The target was a SnoaL-like domain-containing protein from Microbulbifer thermotolerans.

Target sequence: MRITNEGHKAHLRIESLLHQWAEAVRHNETAAIWRNHHPSARIFDALPPFQYPDVQSYRDNWDSWQPPFIEPPLFEFIDLQIHAGDTVACAHCVLHSKGILKGGRELDDRVRAIFGFIHCEGRWLINHQHISLPVRVESVNEGTSDSRTGAL

Starting minibinder sequence: GEAERRARNHAIVEAKKQEFEPLKAVLQGLVAAFKASSSEAERAELRRQVRAQVKKIKELFRDMMQYIAYDEELIDQHARLNEQVNALKRQVEN

Predicted starting complex, target first:
């Protein structure tokens, strides 16, 4: 595999974009959080609703979802990997949030994240964002089996 | 134990829902005034007031986040409350 000068530049710009985004999130700087999102970005998050068809719909819920941290929290990428092509890219990581909430409790959460990117008119923009936690599956007895025993 | 903690969280969220009701009524009044106005200057001011009221309500909903993690009933309630507010806000944006 060859890494071209253009591929290296794309990787660095996406890495910078993601770190700028994380900084904006830590300080809840709403204009900066969405600066590099494509307006039609499709977003899946771990909580309802099932999906967000665009950035505006996600912004509508953003402030009601943010934990009430008393100061900027830790918010960082773990195992960030970026795969950049000419016009599309993706990145995946674990996001680690940690901080003290208004009531004195500590939040310390990890979620899985995937970002999709498109190159539009000289800019890389997030066009997909997927935040997830694994589904908890209730214990099942032998012979119970749920959908998995019926799946062949 | 966990049952007592869950019951306490439900009571706290219920109290916050009660705090929301008068805030919602103010928002509804602002939206109604916006829809009844033909003055662009008045509509612009009412839009500003709607945004400020929504921000106040969203802060209350943000405080709920401490108590709703992994509780499907509380998560669903929070989502329904958010949709009510988002729907009202859209009436002055469109």
């Amino acid at each position: 595999m060859r890494i071209t000068n253009e591929g290296h530049k794309a990787h660095l710009r996406i890495e910078s974009l993601l770190h700028q985004w994380a900084e904006a999130v830590r300080h809840n700087e709403t204009a900066a959080i969405w600066r590099n999102h494509h307006p039609s970005a499709r977003i899946f998050d771990a909580l309802p609703p099932f999906q967000y068809p665009d950035v505006q719909s996600y912004r509508d819920n953003w402030d009601s979802w943010q934990p009430p941290f008393i100061e900027p929290p830790l918010f960082e990428f773990i195992d960030l990997q970026i795969h950049a092509g000419d016009t599309v890219a993706c990145a995946h990581c674990v996001l680690h949030s940690k901080g003290i909430l208004k009531g004195g409790r500590e939040l310390d959460d990890r979620v899985r994240a995937i970002f999709g990117f498109i190159h539009c008119e000289g800019r890389w923009l997030i066009n997909h964002q997927h935040i997830s936690l694994p589904v908890r599956v209730e214990s099942v007895n032998e012979g119970t089996s749920d959908s998995r025993t019926g799946a062949l | 134990g966990e049952a007592e903690r869950r019951a306490r969280n439900h009571a706290i969220v219920e109290a916050k829902k009660q705090e929301f009701e008068p805030l919602k009524a103010v928002l509804q009044g602002l939206v109604a005034a916006f829809k009844a106005s033909s003055s662009e200057a008045e509509r612009a001011e009412l839009r500003r007031q709607v945004r400020a009221q929504v921000k106040k309500i969203k802060e209350l909903f943000r405080d709920m986040m401490q108590y709703i993690a992994y509780d499907e009933e509380l998560i669903d309630q929070h989502a329904r409350l958010n949709e009510q507010v988002n729907a009202l806000k859209r009436q002055v944006e469109n």

Every structure and binding effect described here was predicted by computation, and none was measured.

We begin with R62Y and H78S. Upon these mutations, the complex was predicted to form far less readily than with the starting design. The binder's Arg62, in helix 2, had lain against target Ser64, Gln66 and Pro68 and hydrogen-bonded to the backbone of Gln66 and Pro67. Its His78, in helix 3, had bonded to the target's Ser64 backbone. Tyrosine is bulky and serine may have lacked the reach, but the variant could not be placed reliably, and neither mutation could be singled out.

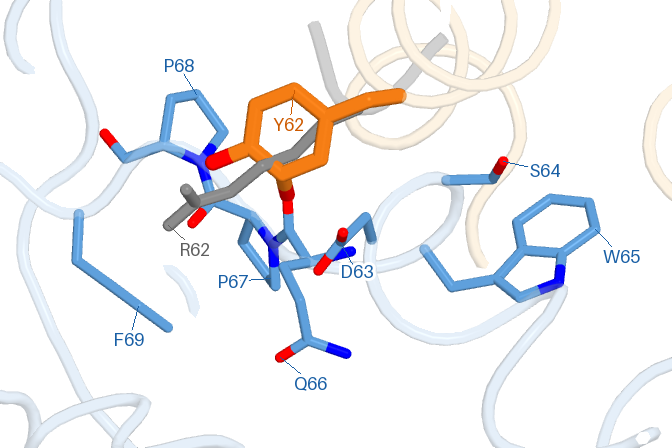
R62Y beside target Ser64, Gln66, Pro67 and Pro68, with the old side chain gray, the new one orange and target residues blue, as in all close-ups. In every panel, a dashed line is a polar contact in that particular model; a bond that most other predictions lack is treated as absent in the text.

Next, Y70Q, H78T and N86A gave a design that was probably looser than the current lead, still the starting sequence. Binder Tyr70, in a loop, had no steady contact to lose. Threonine, however, was shorter than the histidine that reached target Ser64, and alanine could not reproduce the hydrogen bond from binder Asn86 to target Asn61. Either might have mattered, though the new arrangement was uncertain.

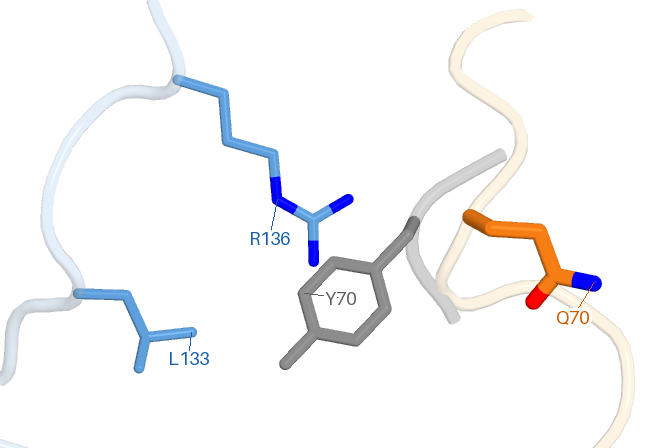
Y70Q laid onto the earlier design's pose, with target Leu133 and Arg136.

For the F61L, D63E and M65H variant, predicted affinity declined sharply. On binder helix 2, Phe61 had rested on target Ser64, Asp63 had formed a salt bridge with target Lys102, and Met65 had leaned on target Trp65. Glutamate kept the charge, but leucine gave up an aromatic face and histidine put a polar ring against the tryptophan. No dependable model emerged to separate these effects.

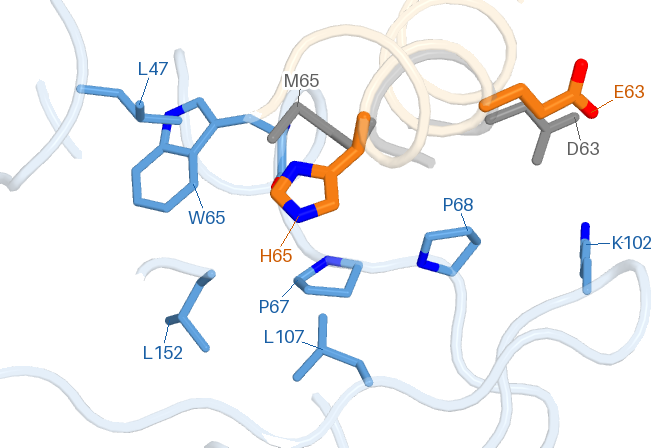
M65H and D63E with target Trp65, Pro67, Pro68 and Lys102.

With K58E alone, the current lead was expected to remain by far the better binder. Lys58, in binder helix 2, had donated a hydrogen bond to the backbone of target Asp60 and lain against Ser64. Glutamate could not donate that bond, and it brought negative charge toward target Asp60 and Asp63. That plausibly cost this design, although its position on the target was unresolved.

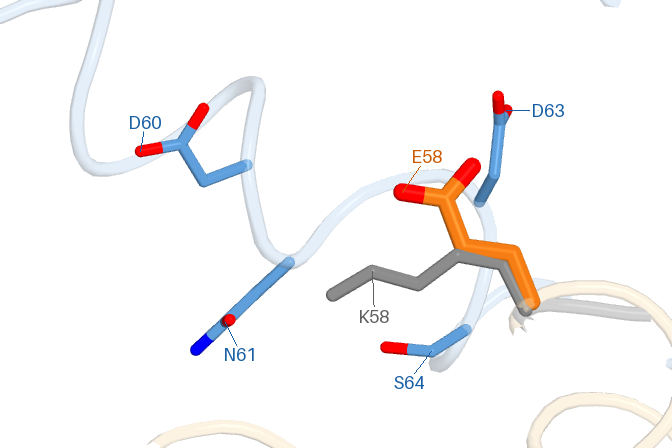
K58E laid onto the earlier design's pose, with target Asp60, Asn61, Asp63 and Ser64.

Upon R62T and N86H, the modelled complex formed much less readily. Short, branched threonine, generally a poor helix former, replaced the binder arginine that had stretched along target Ser64 to Pro68. In helix 3, a larger ring replaced the amide that had touched target Asp60 and bonded to Asn61. Without a trustworthy structure, the loss could not be assigned to either.

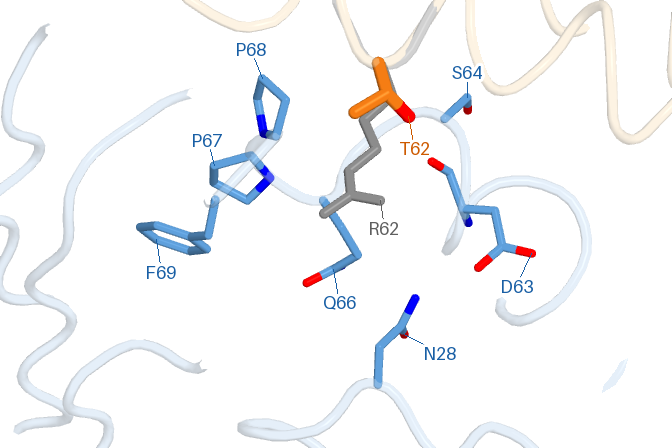
R62T laid onto the earlier design's pose, with target Ser64, Gln66, Pro67 and Pro68.

Pairing R62S with M65F gave a design predicted to be far looser than the current lead. Serine removed most of the side chain at binder position 62, while phenylalanine put a rigid ring where flexible methionine had met target Trp65. Aromatic rings often pair well, but only when the geometry allows, and here no convincing binding mode was found.

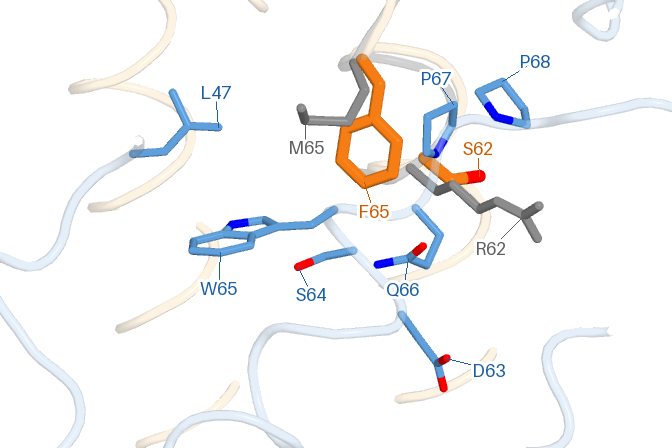
M65F and R62S laid onto the earlier design's pose, with target Ser64, Trp65, Gln66 and Pro68.

For R62S by itself, predicted affinity improved, and this design became the current lead. Serine gave up the arginine's packing and its bond to target Pro67, yet kept a hydrogen bond to the target's Gln66 backbone. Meanwhile, binder Lys58 gained a hydrogen bond to target Ser64, and the binder's own Gln66 settled against target Leu101. A small polar residue may have let the helix sit more snugly. The result also pointed to M65F as the trouble in the preceding pair.

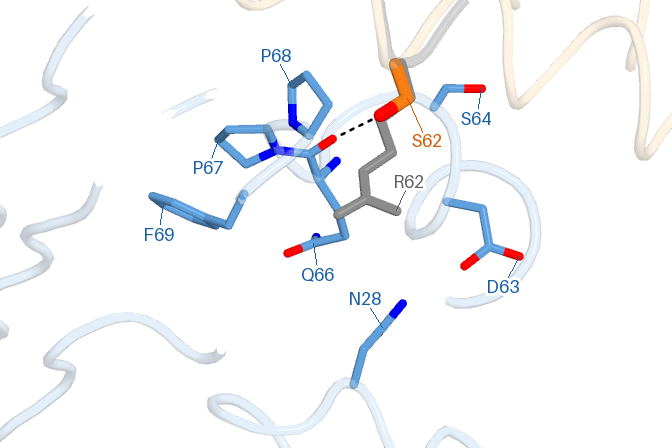
R62S with target Ser64, Gln66, Pro67 and Pro68.

When R8L, F61N and H78F were added, the current lead was predicted to be the much stronger binder. Binder Arg8, in helix 1, had made no lasting contact. Asparagine removed the ring lying on target Ser64, and phenylalanine could not supply the hydrogen bond that His78 made to the Ser64 backbone while touching target Trp65. Both were plausible costs, but the variant's placement stayed uncertain.

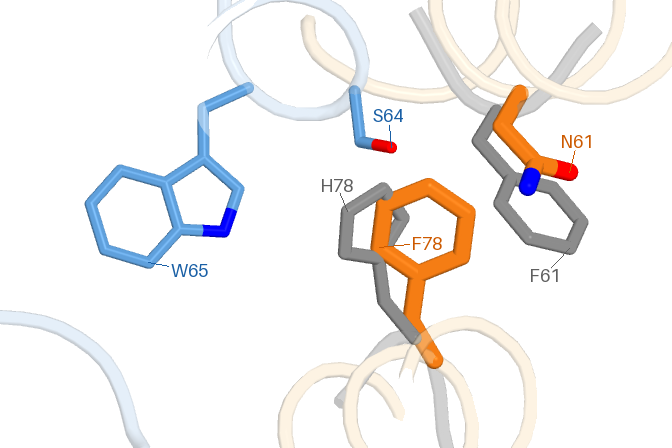
H78F and F61N laid onto the earlier design's pose, with target Ser64 and Trp65.

Upon F61Y, Q66P and I75K, the complex was computed to form far less readily. Binder Gln66 had touched target Pro68 and Leu101, bonded to the Gly103 backbone, and used its own backbone to bond to Arg105. Proline lacked its amide side chain and could have bent helix 2. Lysine put a charge where binder Ile75 had met nonpolar target Leu47 and Pro48, and tyrosine added a hydroxyl near Ser64. No reliable structure showed which mattered most.

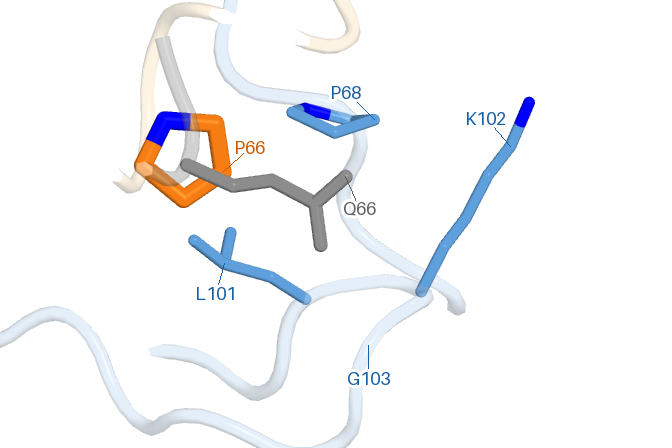
Q66P laid onto the earlier design's pose, with target Pro68, Leu101, Lys102 and Gly103.

Then came K58E again, now alongside Ser62, and the design was probably far looser than the current lead. The binder's lysine had been bonding to both the target's Asp60 backbone and Ser64. The variant's contacts could not be established, but trading those bonds for an acid near an acidic surface, with nothing to compensate, was a reasonable explanation.

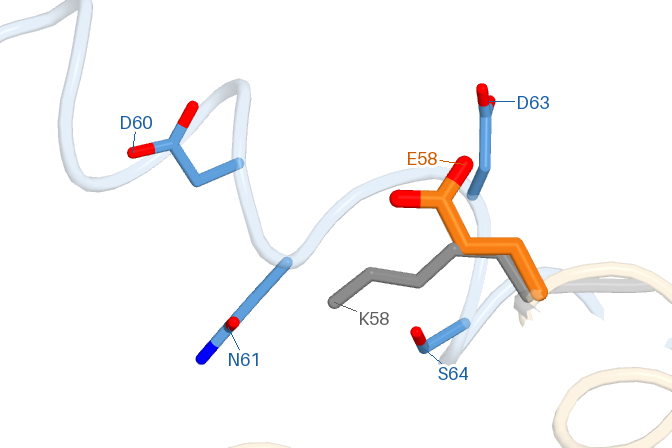
K58E laid onto the pose of the Ser62 design, with target Asp60, Asp63 and Ser64.

For the R8L, N9L and S62D variant, computed affinity fell steeply. Neither helix 1 residue had held a steady contact. Binder Ser62 had bonded to the target's Gln66 backbone, and a charged aspartate, unable to donate a hydrogen bond, may have suited that spot poorly. With no clear model of the complex, the leucines could not be ruled out.

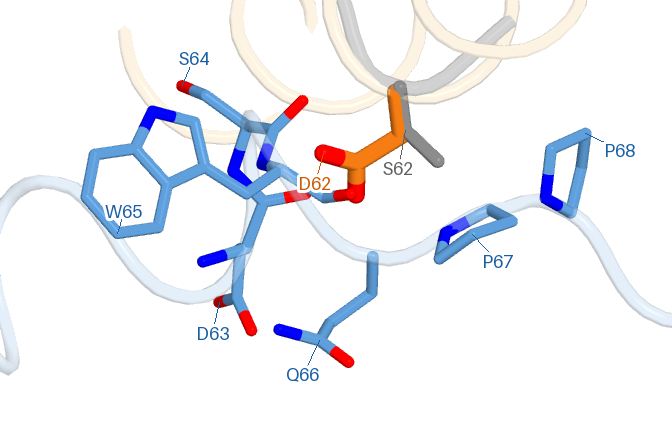
S62D laid onto the earlier design's pose, with target Asp63, Ser64, Gln66 and Pro68.

With K58R, S62L and Q66I in place, the current lead was expected to bind far better than the variant. Arginine preserved the charge near target Asp60. Leucine and isoleucine, though, had no polar groups to replace the binder's side-chain bonds to the target backbone at Gln66 and Gly103. Losing those may have outweighed any nonpolar gain, but the variant found no well-defined position.

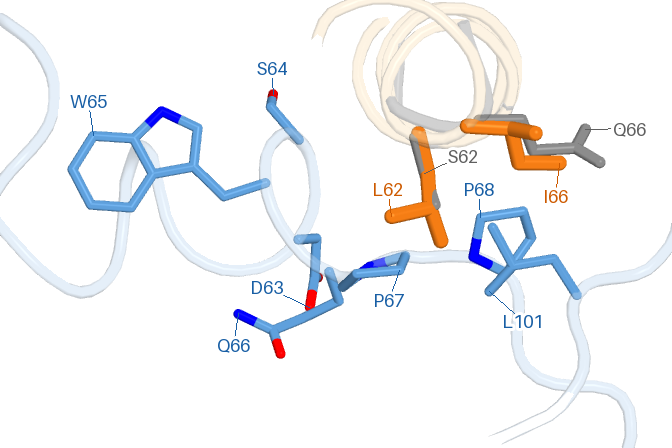
Q66I and S62L laid onto the earlier design's pose, with target Gln66, Pro68 and Leu101.

Upon N9R, H78N and A79G, the predicted complex formed less readily. Arginine added positive charge to binder helix 1, at a position with no stable contact. Asparagine kept polarity but lacked the histidine ring that met target Ser64 and Trp65. Glycine removed the methyl group touching target Pro48 and may have loosened helix 3. The structure was too uncertain to distinguish these possibilities.

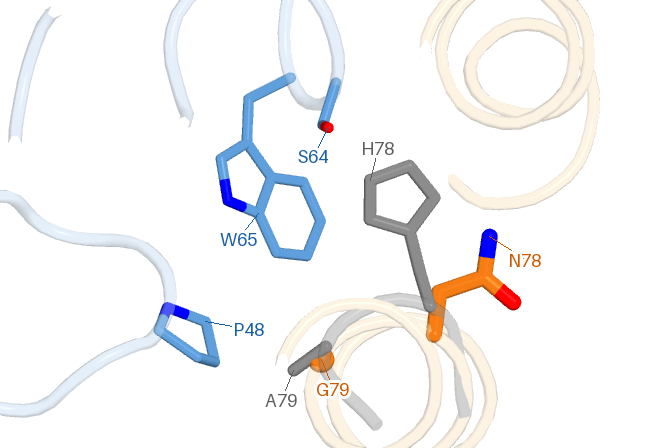
H78N and A79G with target Pro48, Ser64 and Trp65.

The single mutation D63Y was probably looser than the current lead. Binder Asp63 had formed a salt bridge with target Lys102, whereas tyrosine lay against target Gly103. Binder Gln66 also lost its contact with target Pro68. The ring's new packing apparently did not repay the lost charge pair and the disturbance next door.

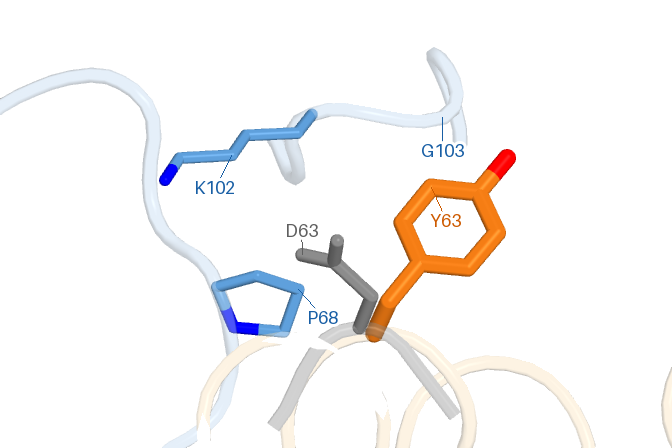
D63Y with target Pro68, Lys102 and Gly103.

For N9W with N86H, predicted affinity dropped a long way. Tryptophan added a large ring at a binder position that had not steadily touched the target, and histidine replaced the asparagine bonded to target Asn61. N86H had now appeared in two much poorer designs, which cast suspicion on it, but neither isolated it or yielded a credible structure.

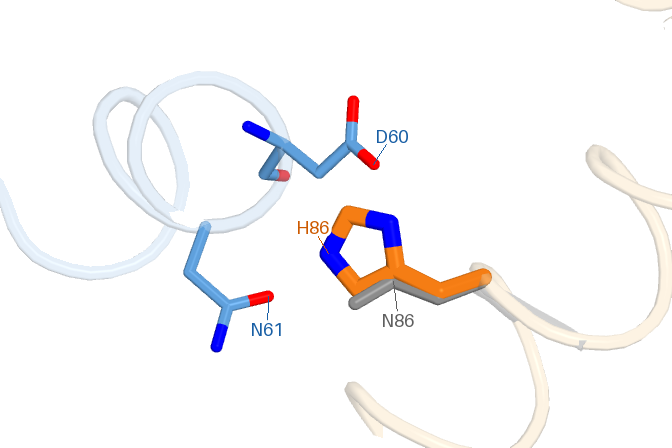
N86H laid onto the earlier design's pose, with target Asp60 and Asn61.

When N9D, K58E and I68V went in together, the current lead was predicted to be outperformed by a wide margin, and this design replaced it. Binder Asp9 formed a salt bridge with target Arg105, drawing helix 1 into the interface. Glu58 lost the lysine's hydrogen bonds and sat against the like-charged target Asp63, but binder Lys55 now paired with that aspartate. Binder Ile75 and Ala79 also gained contact with target Trp65. Val68, like the isoleucine before it, had no steady contact.

Recall that K58E alone had been very costly in the predictions. Its companions evidently changed the picture, and the Asp9 salt bridge was the most visible candidate, although no design tested N9D alone.

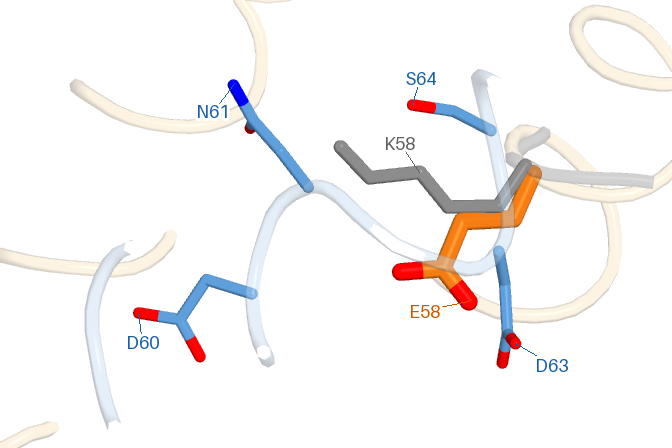
K58E with target Asp60, Asn61, Asp63 and Ser64.

Upon E58P and A69M, the complex was predicted to form more readily still, and both mutations were kept. Binder Pro58 retained the packing on target Asp63 without the opposing negative charge. At the end of helix 2, Met69 reached target Pro67 and Leu107, a nonpolar patch with which alanine had made no steady contact. The binder lost the Lys55 salt bridge and a Lys89 hydrogen bond to the target's Asp60 backbone, but its Glu93 no longer sat close to that acid. Less repulsion and added packing could both have helped, and their shares remained unknown.

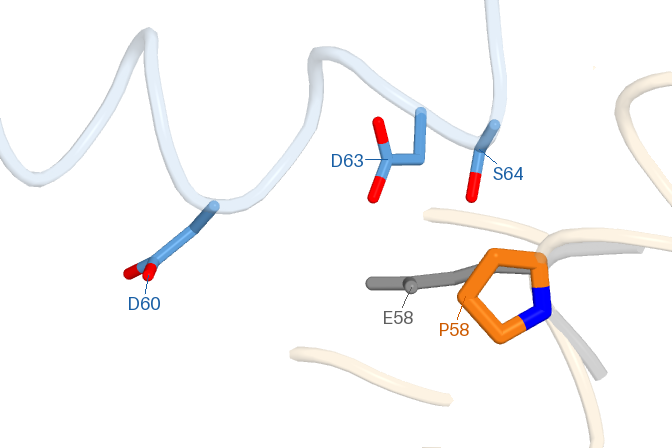
E58P with target Asp60, Asp63 and Ser64.

That design was the best overall, carrying N9D, K58P, R62S, I68V and A69M. It was predicted to bind far better than the start, with a confidently modelled interface.

Final sequence: GEAERRARDHAIVEAKKQEFEPLKAVLQGLVAAFKASSSEAERAELRRQVRAQVKKIPELFSDMMQYVMYDEELIDQHARLNEQVNALKRQVEN

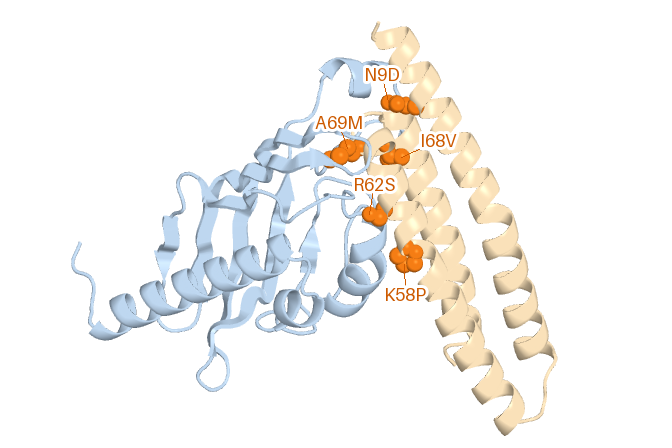
The whole final complex, with the target pale blue, the binder pale orange and side chains that differ from the start as orange spheres.

So what did this target want? Around its Ser64 to Pro68 stretch, the predictions favored a small hydrogen-bonding serine at binder position 62 and flexible methionine at 65, with Phe61, His78 and Asn82 meeting Ser64 and Gln66 reaching Leu101 and Gly103. The favored design covered nonpolar target surface with Met69 on Pro67 and Leu107, and with Ile75 and Ala79 around Pro48 and Trp65. It matched charges through binder Asp9 with target Arg105, Glu59 and Asp63 with Lys102, and Lys89 with Asp60, while binder Asn86 bonded to target Asn61. Position 58 did not need a positive charge, since neutral proline served in the best design.

The predictions argued most directly against an uncompensated acid at binder position 58, tyrosine in place of the acid at 63, and phenylalanine at 65. They also favored leaving Phe61, Gln66, His78 and Asn86 alone and avoiding bulky, branched or acidic replacements for Ser62, though that evidence came only from combined mutations.